The target was a bacterial CoA-binding domain-containing protein.

Target sequence: MSERETPSGRLIENEEELAAIVRAMRTIAVVGMKGDDRPDESAHAIPALLQARGCRVIPVNPKLERALGERAWPALAAIPEPFDLVDVFRRIDVIPALADEILALPADRRPRVVWLQSGIRHDEAAARLTAAGIDVVQDACLGIYGSRYLPPPAG

Starting minibinder sequence: DELEEKIRRMEEKISRMFRILKRLLDRSDDRDTPAAQERRFIFKEMMKYVARKMRRRRRRRDDDDDDDRAVLRDFIWLYGMVLPFLEELQ

In silico complex, binder last:
Amino acid sequence: MSERETPSGRLIENEEELAAIVRAMRTIAVVGMKGDDRPDESAHAIPALLQARGCRVIPVNPKLERALGERAWPALAAIPEPFDLVDVFRRIDVIPALADEILALPADRRPRVVWLQSGIRHDEAAARLTAAGIDVVQDACLGIYGSRYLPPPAG
Amino acid sequence: DELEEKIRRMEEKISRMFRILKRLLDRSDDRDTPAAQERRFIFKEMMKYVARKMRRRRRRRDDDDDDDRAVLRDFIWLYGMVLPFLEELQ
């Protein structure tokens, strides 16, 4: 009798909704993050920009122990705290497996948003995520939107 | 038609502005500061974003007006961000 409808997530392309996501995000799990030895790569420079602007950055990469002063984790399931958004720097062919990993998380540990960085688009995986109630951004630079919509760095 | 013409004029303006800003950023004495590095990174990322949106628009034969409006908005935002920086470098 008391079946609950879980609202579907959406593919987010509208500027106002992108701005709302960026203004609301606080804790970001960065999948495919690079270490401090790669400061010029987008997968390091963008998380650094977000951290400087007040976001908590959780590096996720099995080959990484630490980055930006934070302990890195080998997988999303290993993170011992909630995260709002998964920021993805992975090649397109592994996105279906990443979607599997996200959907295997307990429902109360899943991110509200999965953000696929510039050049990363996988419509089938995005549809699986949205069917599970997760909003998806594809082929967009979180660094640009962070620079535009987050407060400037303190100090 | 009016939107298309406005976008074309803005593209020309942004092109000139990119050329000027690139020259100024390449000559800045503060190139090694974290603020300057972030500005350069965001500039390069915005250029890639604009180029990618323009390639998609050309491939789709004008059937994606929302992309054009987004590109125009990003040009306007970039221009507003750049102008105070140019004034400070004088």

All structures and binding effects described here come from computation, not experiment.

## Mutant 1: E38S, R52T, D74Y

These three binder swaps were predicted to weaken binding. In the starting design, helix 2 residue E38 lay against target L49 and formed a salt bridge with target R53, while R52 hydrogen-bonded to target S118 and paired with D139. D74, on helix 3, had no consistent partner. The mutant could not be placed reliably, possibly because short, neutral serine and threonine cannot supply either salt bridge. The starting design remained the template, the leading design on which each mutant was built and against which it was judged.

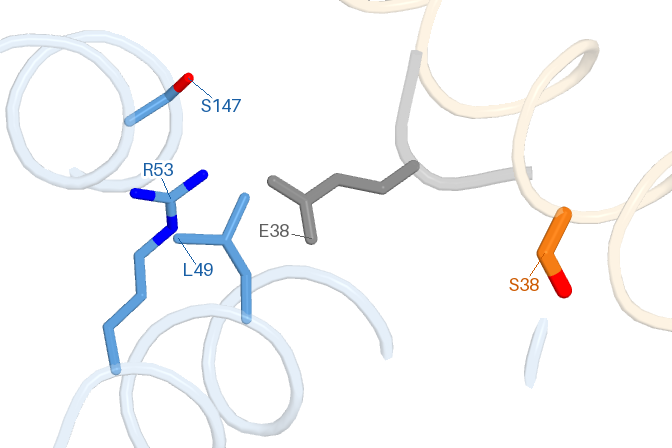
E38S on the earlier pose near target L49, R53 and S147, with the old side chain gray, the new one orange and target residues blue. The close-ups each come from a single predicted structure, whose polar contacts are dashed; the text counts only contacts that most of the models share.

## Mutant 2: W77F

W77F left predicted affinity about the same. The helix 3 tryptophan had rested against target R148, whereas the smaller phenylalanine met target E15 and Y145. One set of contacts apparently compensated for the other, and the swap was not kept.

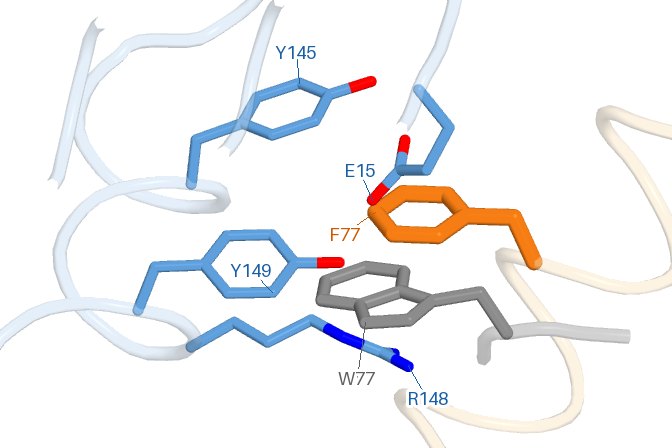
W77F with target E15, Y145, R148 and Y149.

## Mutant 3: D74E

With D74E, predicted binding was essentially unchanged. Glutamate preserved the charge and added one methylene, but neither acid engaged the target consistently. The template retained D74.

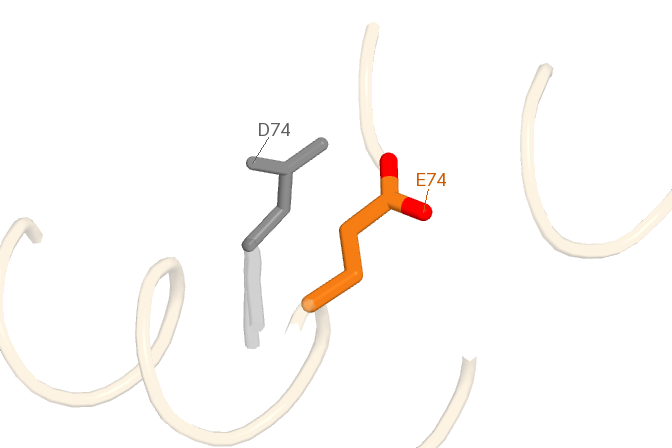
D74E, with no target residue close enough to draw.

## Mutant 4: R8E, D74S, W77F

Combining R8E, D74S and W77F had little effect on predicted affinity. Binder position 8, on helix 1, lacked a target partner with either charge. S74 gained a hydrogen bond to target E15, and F77 lay against target Y145 and Y149 instead of R148. These new contacts brought no net benefit, and no swap was retained.

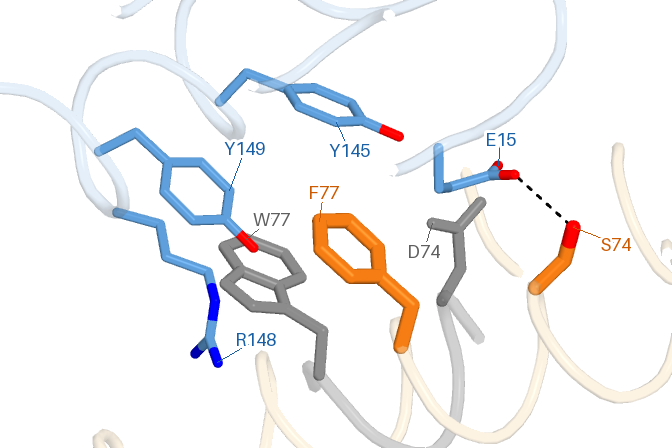
W77F and D74S with target E15, Y145, R148 and Y149.

## Mutant 5: F41L

F41L was predicted to strengthen binding. On helix 2, phenylalanine had contacted target S42, A45 and I46. Leucine kept A45 and I46 and exchanged the polar S42 for L49, while binder E45 gained a contact with target I46. A branched aliphatic side chain probably fitted this nonpolar helical patch better than a flat ring. This mutant became the template.

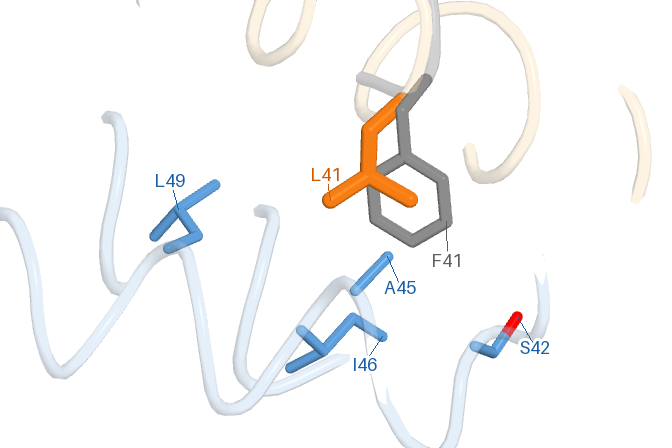
F41L with target S42, A45, I46 and L49.

## Mutant 6: I7A, R9E, K13E

Predicted affinity held steady with I7A, R9E and K13E. None of these helix 1 positions had a lasting target contact before or after, which may explain why a smaller hydrophobe and two charge reversals were tolerated. The template was unchanged.

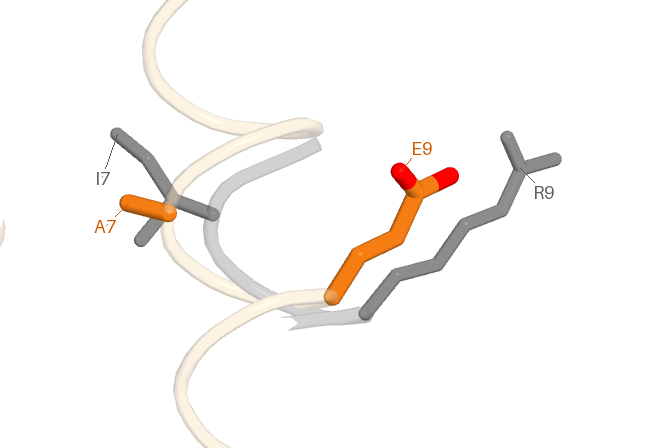
I7A and R9E, with no target residue within drawing range.

## Mutant 7: G80E

G80E made no appreciable difference to predicted binding. Glutamate generally suits a helix better than glycine, but neither residue found a regular target partner from this helix 3 position. The swap was dropped.

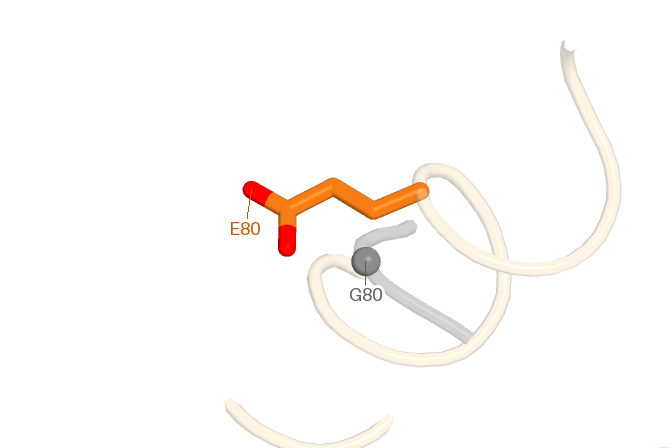
G80E, with no target residue near enough to show.

## Mutant 8: E38M

Predicted affinity was lower with E38M. Methionine could in principle preserve the nonpolar contact with target L49, but it cannot form glutamate's salt bridge with target R53. The mutant's position on the target became uncertain, suggesting that the charge helped anchor helix 2. E38 was retained.

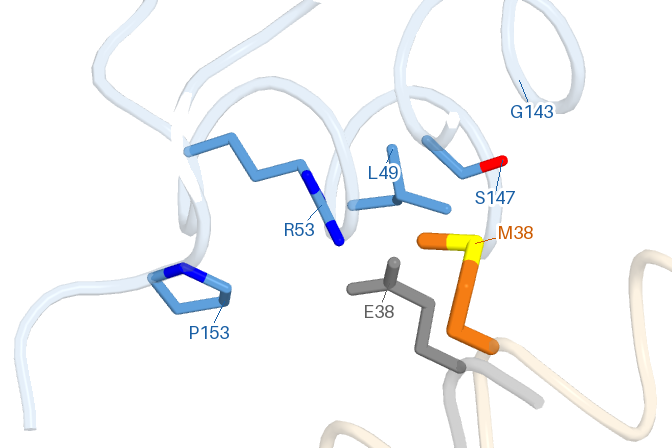
E38M on the earlier pose, near target L49, R53 and S147.

## Mutant 9: E38A, R56M, M81I

Together, E38A, R56M and M81I were predicted to weaken binding greatly. Alanine removed the acid that paired with target R53 and most of the side chain that met target L49. R56M removed a positive charge near target R121, potentially relieving repulsion, and M81 had had no stable target contact. No dependable binding arrangement emerged. Losing E38 was a plausible cause, although the swaps were not separated, and all were discarded.

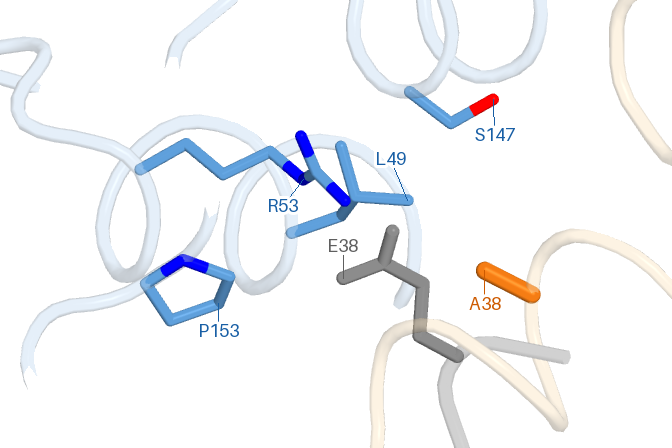
E38A on the earlier pose, near target L49, R53 and S147.

## Mutant 10: E38Y

E38Y gave much lower predicted affinity. The mutant could not be docked with any certainty. Like serine, methionine and alanine, tyrosine lacked the charge to pair with target R53, the likeliest shared explanation. Its bulky ring may also have been hard to accommodate beside target L49. The template again kept E38.

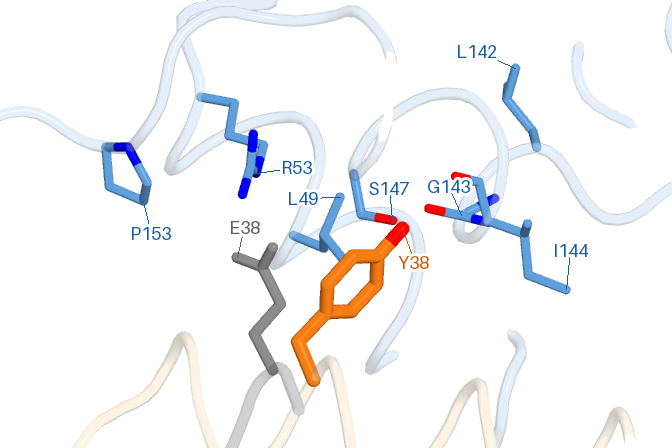
E38Y on the earlier pose, near target L49, R53, I144 and S147.

## Mutant 11: W77F, M81V, P84E

Predicted affinity was much higher with W77F, M81V and P84E. In the template, which now carried L41, none of these helix 3 positions engaged the target consistently. In the mutant, F77 nestled against target E15, I144, Y145 and R148, with a backbone hydrogen bond to R148. V81 also contacted R148, and E84 formed a salt bridge with it. Elsewhere, binder L78 reached target I144 and binder K53 paired with target D139.

Arginine offers both an aliphatic stem and a charged tip, so nonpolar neighbours plus an acid plausibly suited R148. Replacing proline may also have regularised the helix. No single swap could be credited, and W77F alone had been neutral in the starting design. All three were carried into the new template.

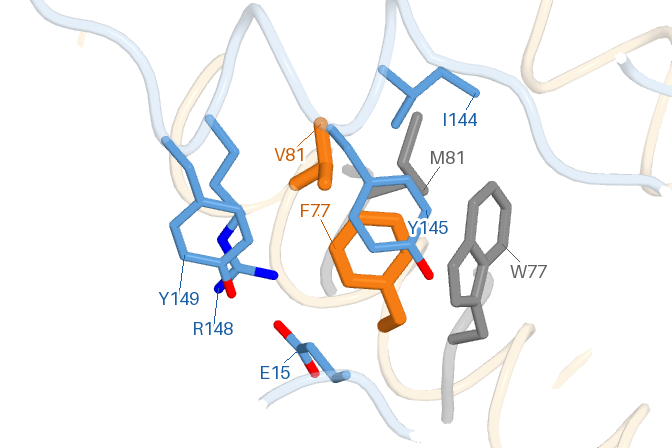
W77F and M81V with target E15, I144, Y145, R148 and Y149.

## Mutant 12: F18I, D67S, L86E

The combination of F18I, D67S and L86E was predicted to weaken binding sharply. Neither position 18 on helix 1 nor positions 67 and 86 on helix 3 contacted the target regularly, before or after. Binder L78 lost target I144, while binder V81 gained it and binder Y49 met target A140. These shifts did not explain so large a loss; altered packing within the binder was one possibility. The swaps were rejected.

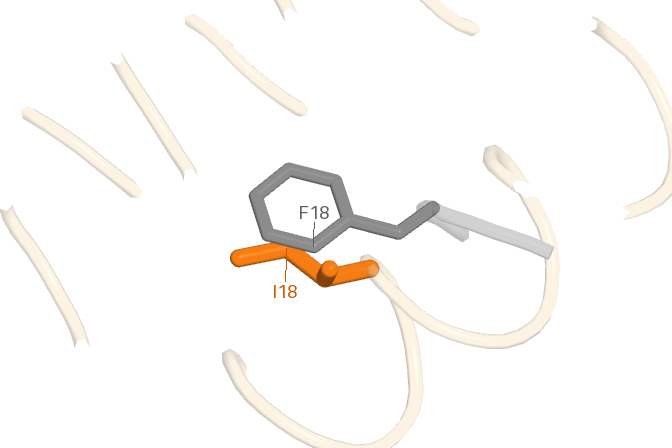
F18I, with no target residue close enough to draw.

## Mutant 13: L78H, G80E, V82A

L78H, G80E and V82A, all on helix 3, left predicted affinity roughly level. The more polar H78 only grazed target I144, where leucine had made firm contact. G80 had merely brushed target R148; E80 formed a salt bridge with it but also approached the like-charged target E15. Position 82 had no partner either way.

Elsewhere, binder Y49 gained a contact with target D139, and binder K53 no longer sat near the like-charged target R121. Binder R52 lost target G119, and V81 lost R148. Gains and losses apparently cancelled, and the template stood.

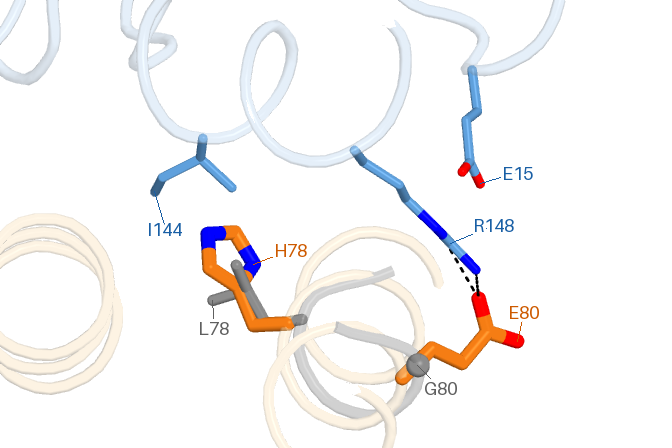
G80E and L78H with target E15, I144 and R148.

## Mutant 14: K13E

Alone, K13E did not noticeably alter predicted binding. As in mutant 6, neither lysine nor glutamate at this helix 1 site engaged the target. The swap was not adopted.

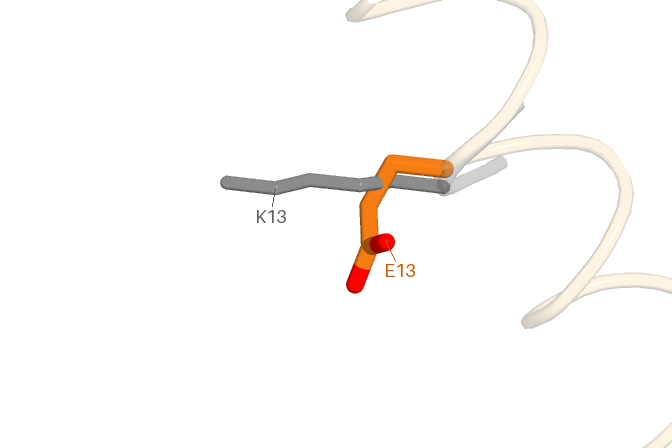
K13E, with no target residue near enough to show.

## Mutant 15: R8E

Predicted affinity was similar after R8E. This helix 1 charge reversal neither made nor broke a persistent target contact, consistent with mutant 4. The template kept R8.

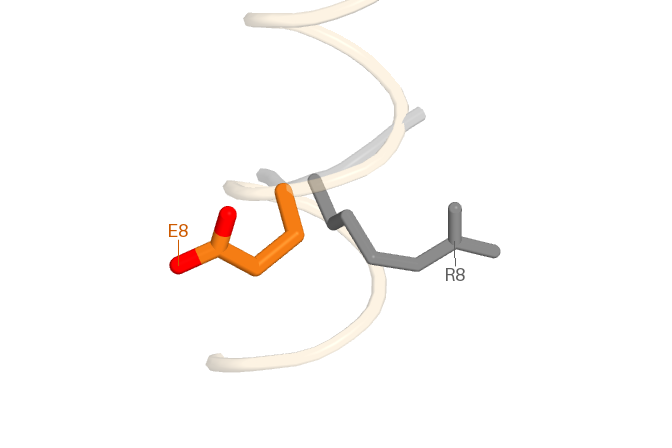
R8E, with no target residue within drawing range.

## Mutant 16: R39A

R39A was predicted to weaken binding. Although next to E38 on helix 2, position 39 had no sustained target contact as either arginine or alanine, so the contacts did not account for the loss. R39 was retained.

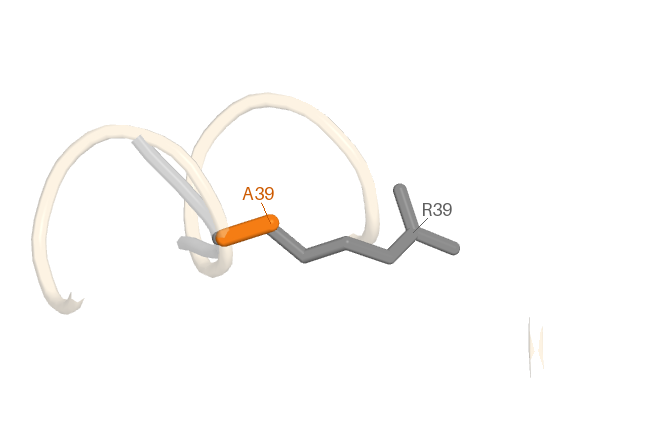
R39A, with no target residue close enough to draw.

## Final design and target preferences

The best design was mutant 11, which carried F41L, W77F, M81V and P84E. Its predicted affinity was much higher than that of the starting design, and its interface was modelled with confidence.

Final sequence: DELEEKIRRMEEKISRMFRILKRLLDRSDDRDTPAAQERRLIFKEMMKYVARKMRRRRRRRDDDDDDDRAVLRDFIFLYGVVLEFLEELQ

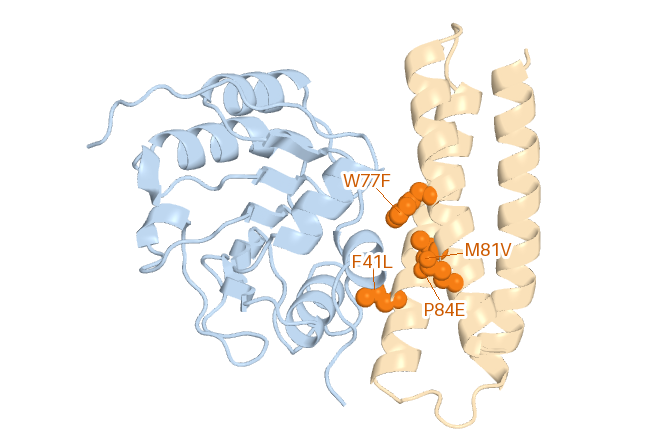
The final complex, with the target pale blue, the binder pale orange and side chains that differ from the start as orange spheres.

On helix 2, the predictions favored glutamate at binder position 38, opposite target R53, and leucine over phenylalanine at 41, against target A45, I46 and L49. Nonpolar I42 and M46 covered target I144, and binder E45 also touched it while hydrogen-bonding to target S42. Basic R52 and K53 paired with target D139. Of these positions, only 38 and 41 were varied singly.

On helix 3, the predictions favored F77, V81 and E84 as a set, surrounding target R148 with an aromatic ring, a small hydrophobe and an acid. Binder L78 added nonpolar contact with target I144, and binder R73 paired with target E13.

The tested charge reversals on helix 1 and swaps to glutamate at 74 or 80 offered no predicted gain. The predictions argued chiefly against neutral replacements for E38, and also against R39A and the combination of F18I, D67S and L86E, even though those positions had no consistent target contacts.